Shaping a nanobody against the toxin CcdB

The starting design is a nanobody that lays its third binding loop, CDR3, across a largely nonpolar patch of CcdB, a bacterial toxin. Its other loops and part of its framework rest alongside. All structures and outcomes here come from prediction, and none has been measured.

Target sequence: MRCNAPRANGRPSLRRTAPSPTSSPHLLTDQFDVYANVGQNKNIPYVVVVQSKIFDAAPRRVVIPLVRKSTQSPTPSRVTPELTVAGHSVILQPLETTSVPLAVLNKPAGTLKDQGQLIIDALEELFTRSFG

Starting nanobody: QVQLVETGGGLVQAGGSLRLSCAASGNISSIYALGWYRQAPGKQRELVAAIYDGGSTNYADSVQGRFTISRDNAKNAVYLQMNSLTPEDTAVYFCNAIKLHDDWIGSDDEYWGQGTQVTVSS

The two are predicted to dock like this:
């Protein structure tokens, strides 16, 4: 009985290694990717891309700032939800939505894809609540 | 203020090379990013390569390994070395500079050159 039979001979040798930095897309973004704010305002450590991938050919990206949660922060709401980036609490600021050149999104800081519904709900609250 | 003037475009055979130059006037050392964009007929202007104030670089996937961006701070110049050119690289190439407002990622100062035509024949 070979219930612990070695699988070395049957294993594919195409085993991946850790991705190298040069294999990451440098000038592409996905929806809900997070980038460091490259300006100097420490209360805004990140921005999140909210633009759909179908607009990836565009030279600019629509982003929303993520402000640092602190005892002085505004209380989160449906339109300004609390989110987590790399273990840090931040608050989405949809009223500060802006367009930036793709080039300034050069310091990746993770993704909010797993919290994307909170971002979508905030945008729907902002644009569609009580419409029609 | 930053003024940008491109040179070095022209007609080249597929597989060939060109070097684009962009002369900047003003205080180029305060610029956050210098870049090359290109625009082919019927397409949006796309970012091709960027170089940042710390010297790091980024490239579009379509040009990675073939194009090299560089800067010479003493000459206030930025360059794009383009190797292994293909007809898909045919476009007007624009030099771009981005200055950041002190506290905010959203740049209020973006500067453009006039553009230089690159045509790659098959």
């Amino acid at each position: 009985m070979r219930c612990n039979a070695p699988r070395a001979n049957g294993r594919p040798s195409l085993r991946r290694t850790a991705p190298s930095p040069t294999s990451s897309p440098h000038l592409l973004t996905d929806q809900f990717d997070v980038y460091a704010n490259v300006g100097q305002n420490k209360n805004i450590p990140y921005v999140v891309v909210v633009q759909s991938k179908i607009f990836d050919a565009a030279p600019r990206r629509v982003v929303i700032p993520l402000v640092r949660k602190s005892t002085q922060s505004p209380t989160p709401s449906r339109v300004t939800p609390e989110l987590t980036v790399a273990g840090h609490s931040v608050i989405l600021q949809p009223l500060e939505t802006t367009s930036v050149p793709l080039a300034v999104l050069n310091k990746p800081a993770g993704t909010l894809k797993d919290q994307g519904q909170l971002i979508i709900d905030a945008l729907e609250e902002l644009f569609t609540r009580s419409f029609g | 203020q930053v003024q940008l003037v491109e040179t070095g475009g022209g007609l080249v055979q597929a597989g060939g090379s060109l070097r684009l130059s962009c002369a900047a006037s003003g205080n180029i050392s305060s610029i956050y990013a210098l870049g090359w964009y290109r625009q082919a007929p019927g397409k949006q202007r796309e970012l091709v390569a960027a170089i940042y104030d710390g010297g790091s670089t980024n490239y579009a996937d379509s040009v990675q390994g073939r194009f090299t961006i560089s800067r010479d701070n003493a000459k206030n110049a930025v360059y794009l070395q383009m190797n292994s050119l293909t007809p898909e690289d045919t476009a007007v190439y624009f030099c771009n500079a981005i200055k950041l407002h002190d506290d905010w990622i959203g740049s209020d100062d973006e500067y453009w050159g006039q553009g230089t035509q690159v045509t790659v024949s098959s």

Numbering runs sequentially along each chain, not by an antibody scheme. In CDR3, Trp104 lies against target Ile44, Pro65 and Thr98, Ile105 sits among several target valines, and Glu110 forms a salt bridge with target Arg60. The binder's Tyr32 (CDR1) and Tyr52 (CDR2) reach target Asn106, while framework Leu47 rests on target Leu27, Leu102 and Ala103. Each trial makes replacements in the parent sequence, the best design so far, and is compared with it.

Trial 1 is Tyr52Asn. The tyrosine hydrogen-bonds to the backbone of target Ala103 and leans on that residue and Asn106. By the model, the variant is far less likely to bind, and no reliable pose emerges. Asparagine is polar too, but probably lacks the reach and broad surface of the ring.

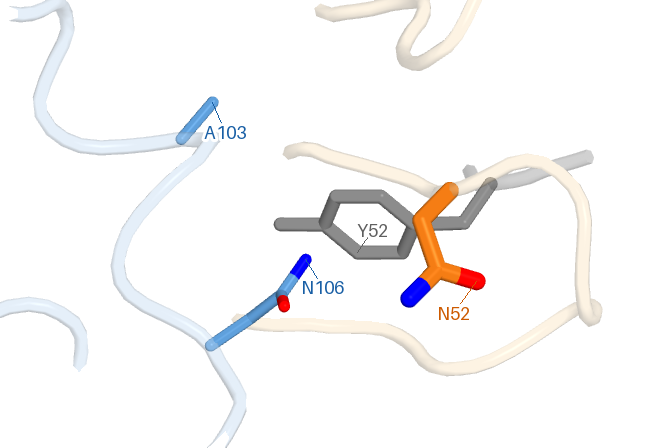
Tyr52Asn beside target Ala103 and Asn106, with the old side chain gray, the new one orange and target residues blue. Only one of the repeated predictions is pictured each time, with dashes for its possible hydrogen bonds; the text goes by what most predictions agree on, which may be fewer bonds.

Trial 2 combines Tyr52Phe/Leu100Arg/Asp103Gln. Besides Tyr52, this touches two CDR3 residues: Leu100, which rests on target Val38, and Asp103, which pairs backbones with target Asn41. Predicted binding becomes much less likely, and the nanobody cannot be placed with confidence. Losing the tyrosine hydroxyl or putting a charge against a valine could each be responsible.

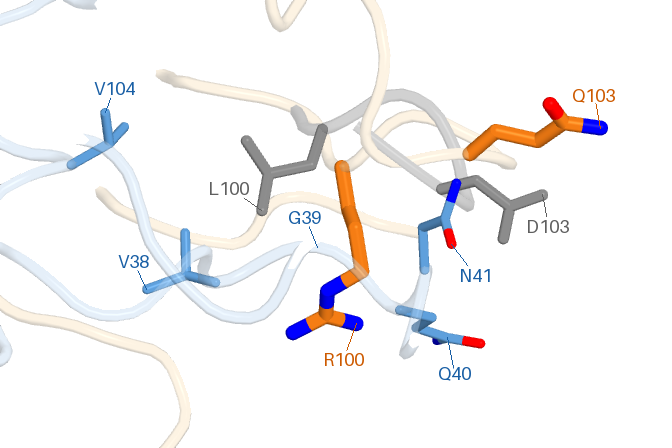
Asp103Gln and Leu100Arg near target Val38, Gln40 and Asn41.

Trial 3, Ile98Arg, alters a CDR3 residue lying against target Pro101 and Val104. The model finds binding far less likely and settles on no pose. A long, charged side chain presumably fits poorly against these nonpolar residues.

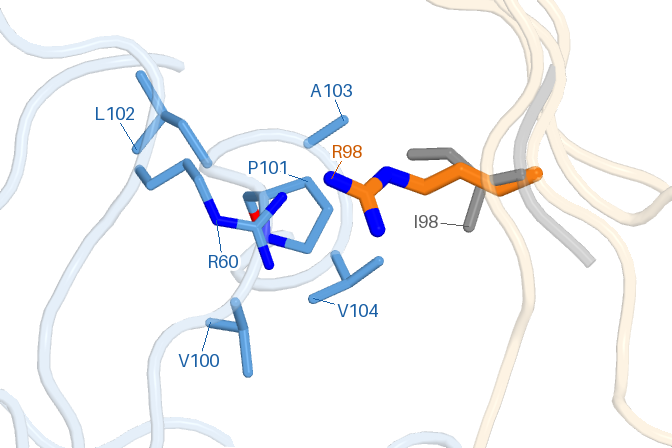
Ile98Arg near target Arg60, Pro101 and Val104.

Trial 4 is Asp102Glu, at a CDR3 position that only grazes target Gly39 and Gln40. The predicted chance of binding is about the same, and the parent sequence stays. Glu102 makes a backbone hydrogen bond with target Gln40, while binder Asp103 stops packing against target Asn41. Lengthening the acid seems to offer little.

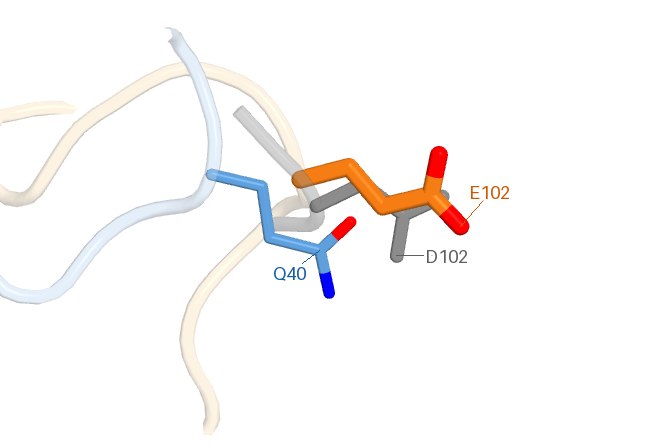
Asp102Glu beside target Gln40.

Trial 5 makes Ile98Tyr/Asp103Gly/Gly106Met, all in CDR3. Ile98 covers target Pro101 and Val104, Asp103 holds target Asn41, and Gly106 just brushes target Val100. This variant is much less likely to bind, by the model, and has no dependable pose. Added bulk may crowd the interface, or the new glycine may loosen the loop.

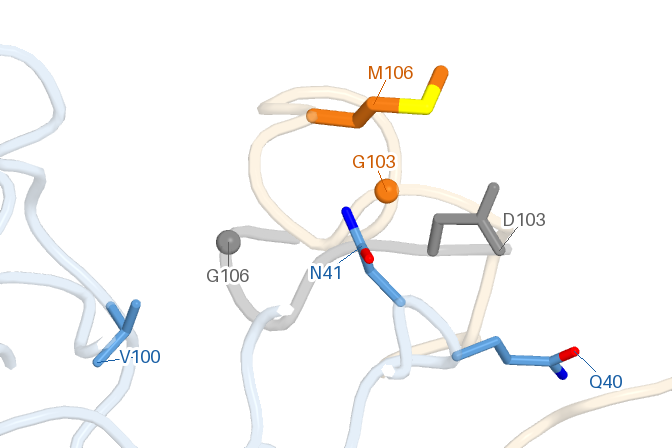
Asp103Gly and Gly106Met near target Gln40, Asn41 and Val100.

In trial 6, Tyr32Val removes a ring that touches target Val38 and Val104 and hydrogen-bonds to target Asn106. The model rates binding about equally likely, so the tyrosine stays. The valine makes no lasting contact, but CDR3 gains some, including a salt bridge from Asp108 to target Arg60. These gains may offset the loss.

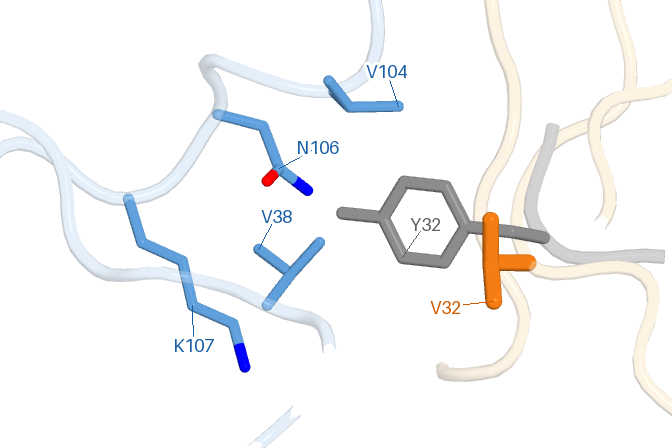
Tyr32Val near target Val38, Val104 and Asn106.

Trial 7 is Asp102Gly/Asp108Val/Asp109Tyr, in CDR3. Asp102 skims target Gly39 and Gln40, and the other two have no steady partner. The result is more likely to bind, by the model, and becomes the parent sequence. Val108 now rests on target Pro101, while Gly102 still only skims the surface and Tyr109 finds no partner. The new nonpolar contact may help, as may shedding three negative charges, but their effects cannot be separated.

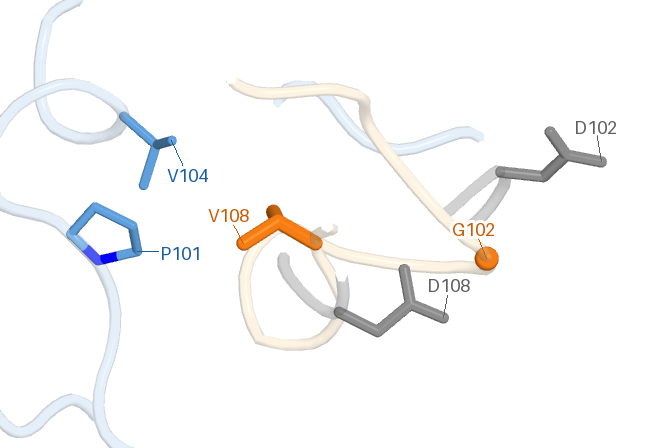
Asp108Val and Asp102Gly, with target Pro101 and Val104.

Trial 8, Ala33Val, changes a CDR1 residue with no steady target contact. Binding becomes more likely in the prediction, and this replacement joins the parent sequence. Val33 reaches target Ala103, and neighboring Tyr32 settles against target Asn106. The two added methyl groups probably fill a small gap.

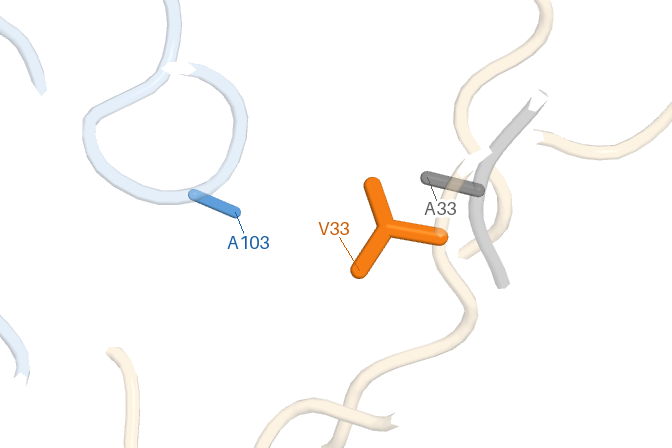
Ala33Val beside target Ala103.

Trial 9 tests Tyr32Arg/Asp103Trp/Trp104Phe. In the current parent sequence, Tyr32 contacts target Val38 and Asn106, Asp103 uses its backbone to bond with target Asn37, Gln40 and Asn41, and Trp104 lies among target Ile44, Val47, Val63, Pro65 and Thr98. The model judges the variant far less likely to bind. Arg32 scarcely meets the target, Trp103 keeps only the link to Asn41, and Phe104 misses Val63. Val33 also leaves target Ala103, so the cost may be spread widely.

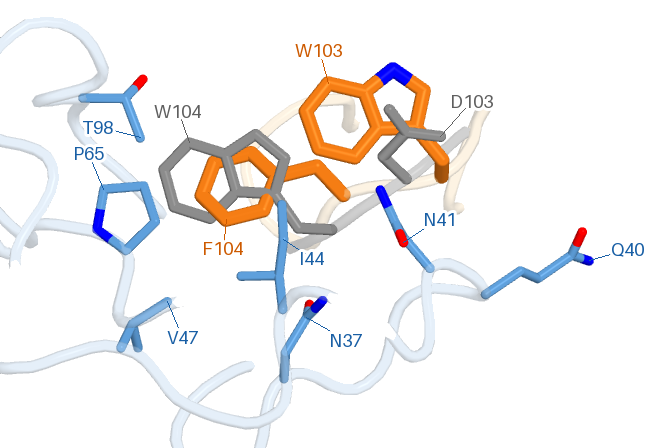
Trp104Phe and Asp103Trp among target Asn41, Ile44, Val47, Pro65 and Thr98.

Trial 10 is Tyr52Gln/Tyr59Phe/Ile105Ser. Tyr52 bonds to target Ala103, Tyr59 in CDR2 brushes target His26 and Leu27, and Ile105 nestles against target Val38, Val47 and Val104. Binding is less likely, by the model. Gln52 bonds to target Asn106 instead, Phe59 stays marginal, and Ser105 trades the valine packing for hydrogen bonds to target Asn37 and Val38. New polar bonds apparently do not make up for the contacts lost.

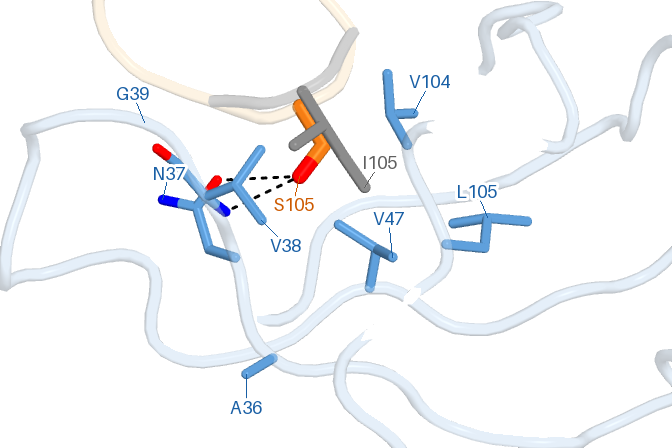
Ile105Ser among target Asn37, Val38, Val47 and Val104.

Trial 11 brings together Tyr32Arg/Tyr59His/Trp104Asn. The tyrosines meet target Val38 and Asn106 and, faintly, His26 and Leu27, while Trp104 fills the patch around target Ile44 and Pro65. The modelled likelihood of binding falls steeply. Arg32 and His59 hardly touch the target, and Asn104 holds no contact. Vacating the tryptophan's site is a plausible cause, though not an isolated one.

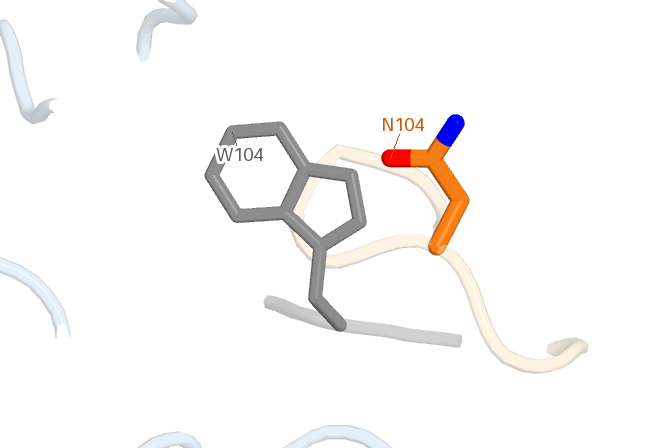
Trp104Asn, with no target residue near enough to be drawn.

Trial 12 is Asn58His/Leu100Asp/Gly102Ser. Asn58, in CDR2, hydrogen-bonds to target His26 and rests on Leu27. Leu100 covers target Val38, and Gly102 by now pairs backbones with target Gln40. The prediction makes this variant much less likely to bind. His58 loses the hydrogen bond, Ser102 keeps its own, and Asp100 only grazes Val38. An acid is probably a poor cover for that valine, though the other replacements may contribute.

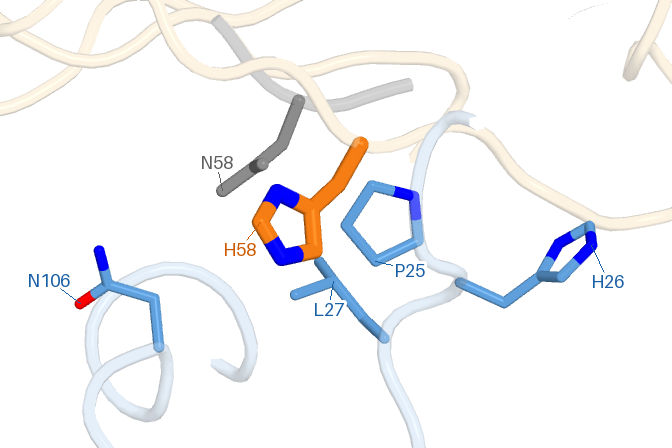
Asn58His near target His26 and Leu27.

Trial 13, Tyr52Gly/Leu100Val/Gly102Tyr, changes the partners of target Ala103 and Asn106, Val38, and Gln40, respectively. By the model, binding is far less likely. Val100 and Tyr102 preserve the old contacts, but Gly52 is left almost out of reach, and binder Asp103 and Trp104 lose part of their hold. The missing ring at 52 is a natural suspect, along with a disturbed CDR3.

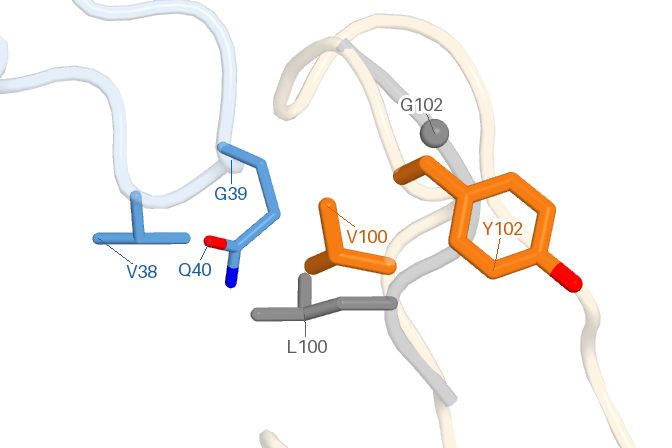
Gly102Tyr and Leu100Val beside target Val38, Gly39 and Gln40.

Trial 14 makes Asn58Gln/Ile105Met/Val108Gly. Asn58 bonds to target His26, Ile105 sits among the target valines, and Val108 rests on target Pro101. This design is predicted to be less likely to bind. Met105 keeps the valines and adds target Asn37 and Leu105, but Gln58 loses the hydrogen bond and Gly108 loses the proline. Touching more residues at one position does not ensure a better design.

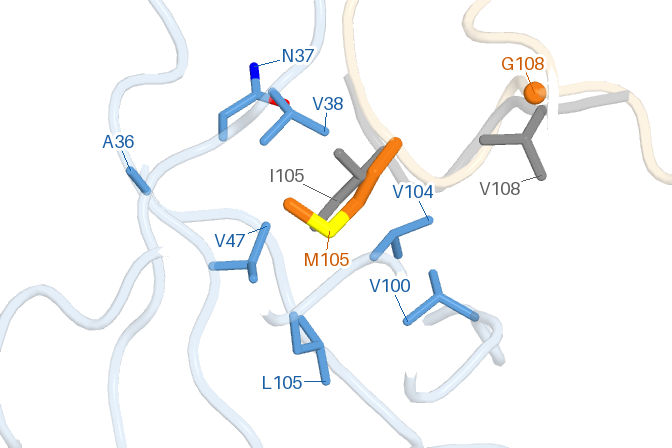
Ile105Met and Val108Gly, with target Val38, Val47, Val104 and Leu105.

Trial 15 is Asn58Glu, again at the residue facing target His26 and Leu27. The model sees little change in the likelihood of binding, and asparagine is retained. Glu58 stays on Leu27 without bonding to His26. That bond therefore seems dispensable, and its loss is a weak explanation for trials 12 and 14.

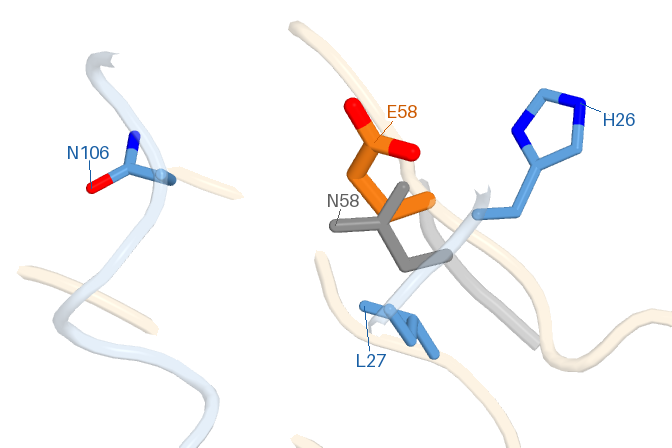
Asn58Glu near target His26 and Leu27.

Trial 16 tests Tyr52Leu/Asp103Thr/Ile105Ala, at residues that meet target Ala103, the loop from Asn37 to Asn41, and the valine cluster. The variant comes out far less likely to bind in the model. Leu52 cannot make the bond to Ala103, Thr103 drops the bond to Asn37, and Ala105 keeps its backbone bond but no packing. As in trial 10, shrinking residue 105 probably leaves nonpolar surface uncovered, with the other losses adding to the cost.

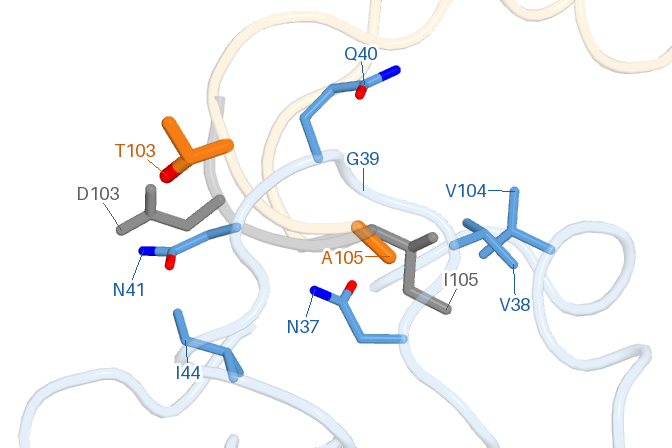
Ile105Ala and Asp103Thr near target Asn37, Val38, Asn41 and Val104.

Trial 17 is Gly102Val, at the residue whose backbone pairs with target Gln40. The model finds it less likely to bind. The bond survives, but binder Trp104 slips off target Val63. Valine's branched side chain may restrict the loop's shape, although the contacts explain little here.

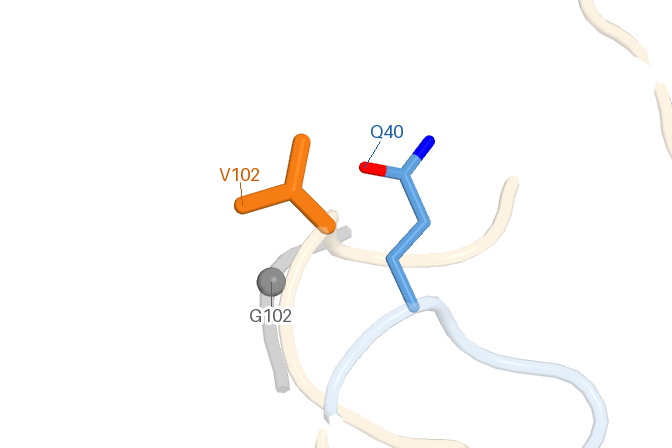
Gly102Val beside target Gln40.

Trial 18 is Tyr32Arg/Gly106Lys/Glu110Asp. Tyr32 contacts target Val38 and Asn106, Gly106 brushes target Thr98 and Val100, and Glu110 meets target Arg60 and Pro101. Predicted binding is much less likely, and the pose shifts. Lys106 forms a salt bridge with target Glu96, and Asp110 keeps the one with Arg60 but leaves Pro101. Arg32 barely reaches the target, and binder Trp104 loses target Val63 and Thr98. The extra charge pair seems not to repay the disrupted packing.

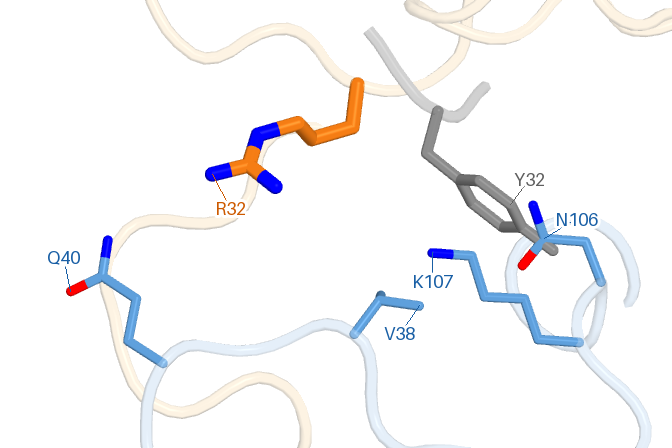
Tyr32Arg near target Val38, Gln40 and Asn106.

The best design overall is that of trial 8, carrying Ala33Val/Asp102Gly/Asp108Val/Asp109Tyr. By the model, it is far more likely to bind than the start, and its interface is predicted with confidence.

Final nanobody: QVQLVETGGGLVQAGGSLRLSCAASGNISSIYVLGWYRQAPGKQRELVAAIYDGGSTNYADSVQGRFTISRDNAKNAVYLQMNSLTPEDTAVYFCNAIKLHGDWIGSVYEYWGQGTQVTVSS

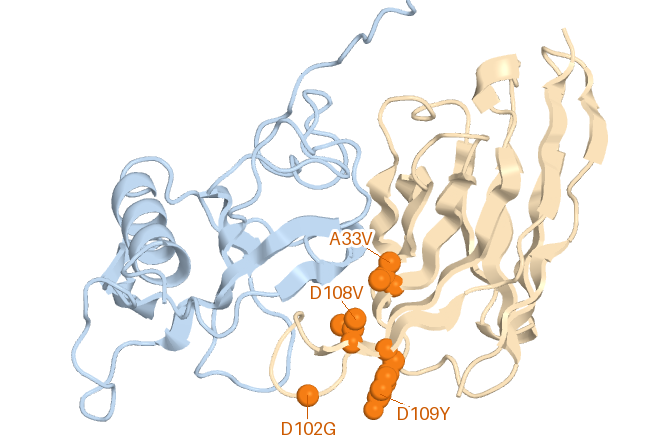
The final complex, with the target pale blue, the binder pale orange and side chains that differ from the start as orange spheres.

For this target, the predictions favor close nonpolar packing, supported by backbone hydrogen bonds. Single replacements argue for binder Tyr52 reaching target Ala103, Val33 filling the space beside that alanine, and Ile98 on target Pro101 and Val104. They also favor glycine over valine at binder position 102, beside target Gln40. Evidence from combined replacements, which is less certain, supports the large ring of Trp104 near target Ile44, Val63 and Pro65, an aliphatic Ile105 among the target valines, Leu100 on target Val38 and Val108 on target Pro101. The favored design also keeps Asp103's backbone bonds to the target loop and Glu110's salt bridge with target Arg60.

Binder positions 32 and 58 appear more forgiving, accepting valine and glutamate respectively, although every variant with Arg32 fares far worse. The predictions discourage charges against the target's nonpolar patches, smaller side chains at binder positions 52, 104 and 105, and giving up packing for an extra hydrogen bond or salt bridge.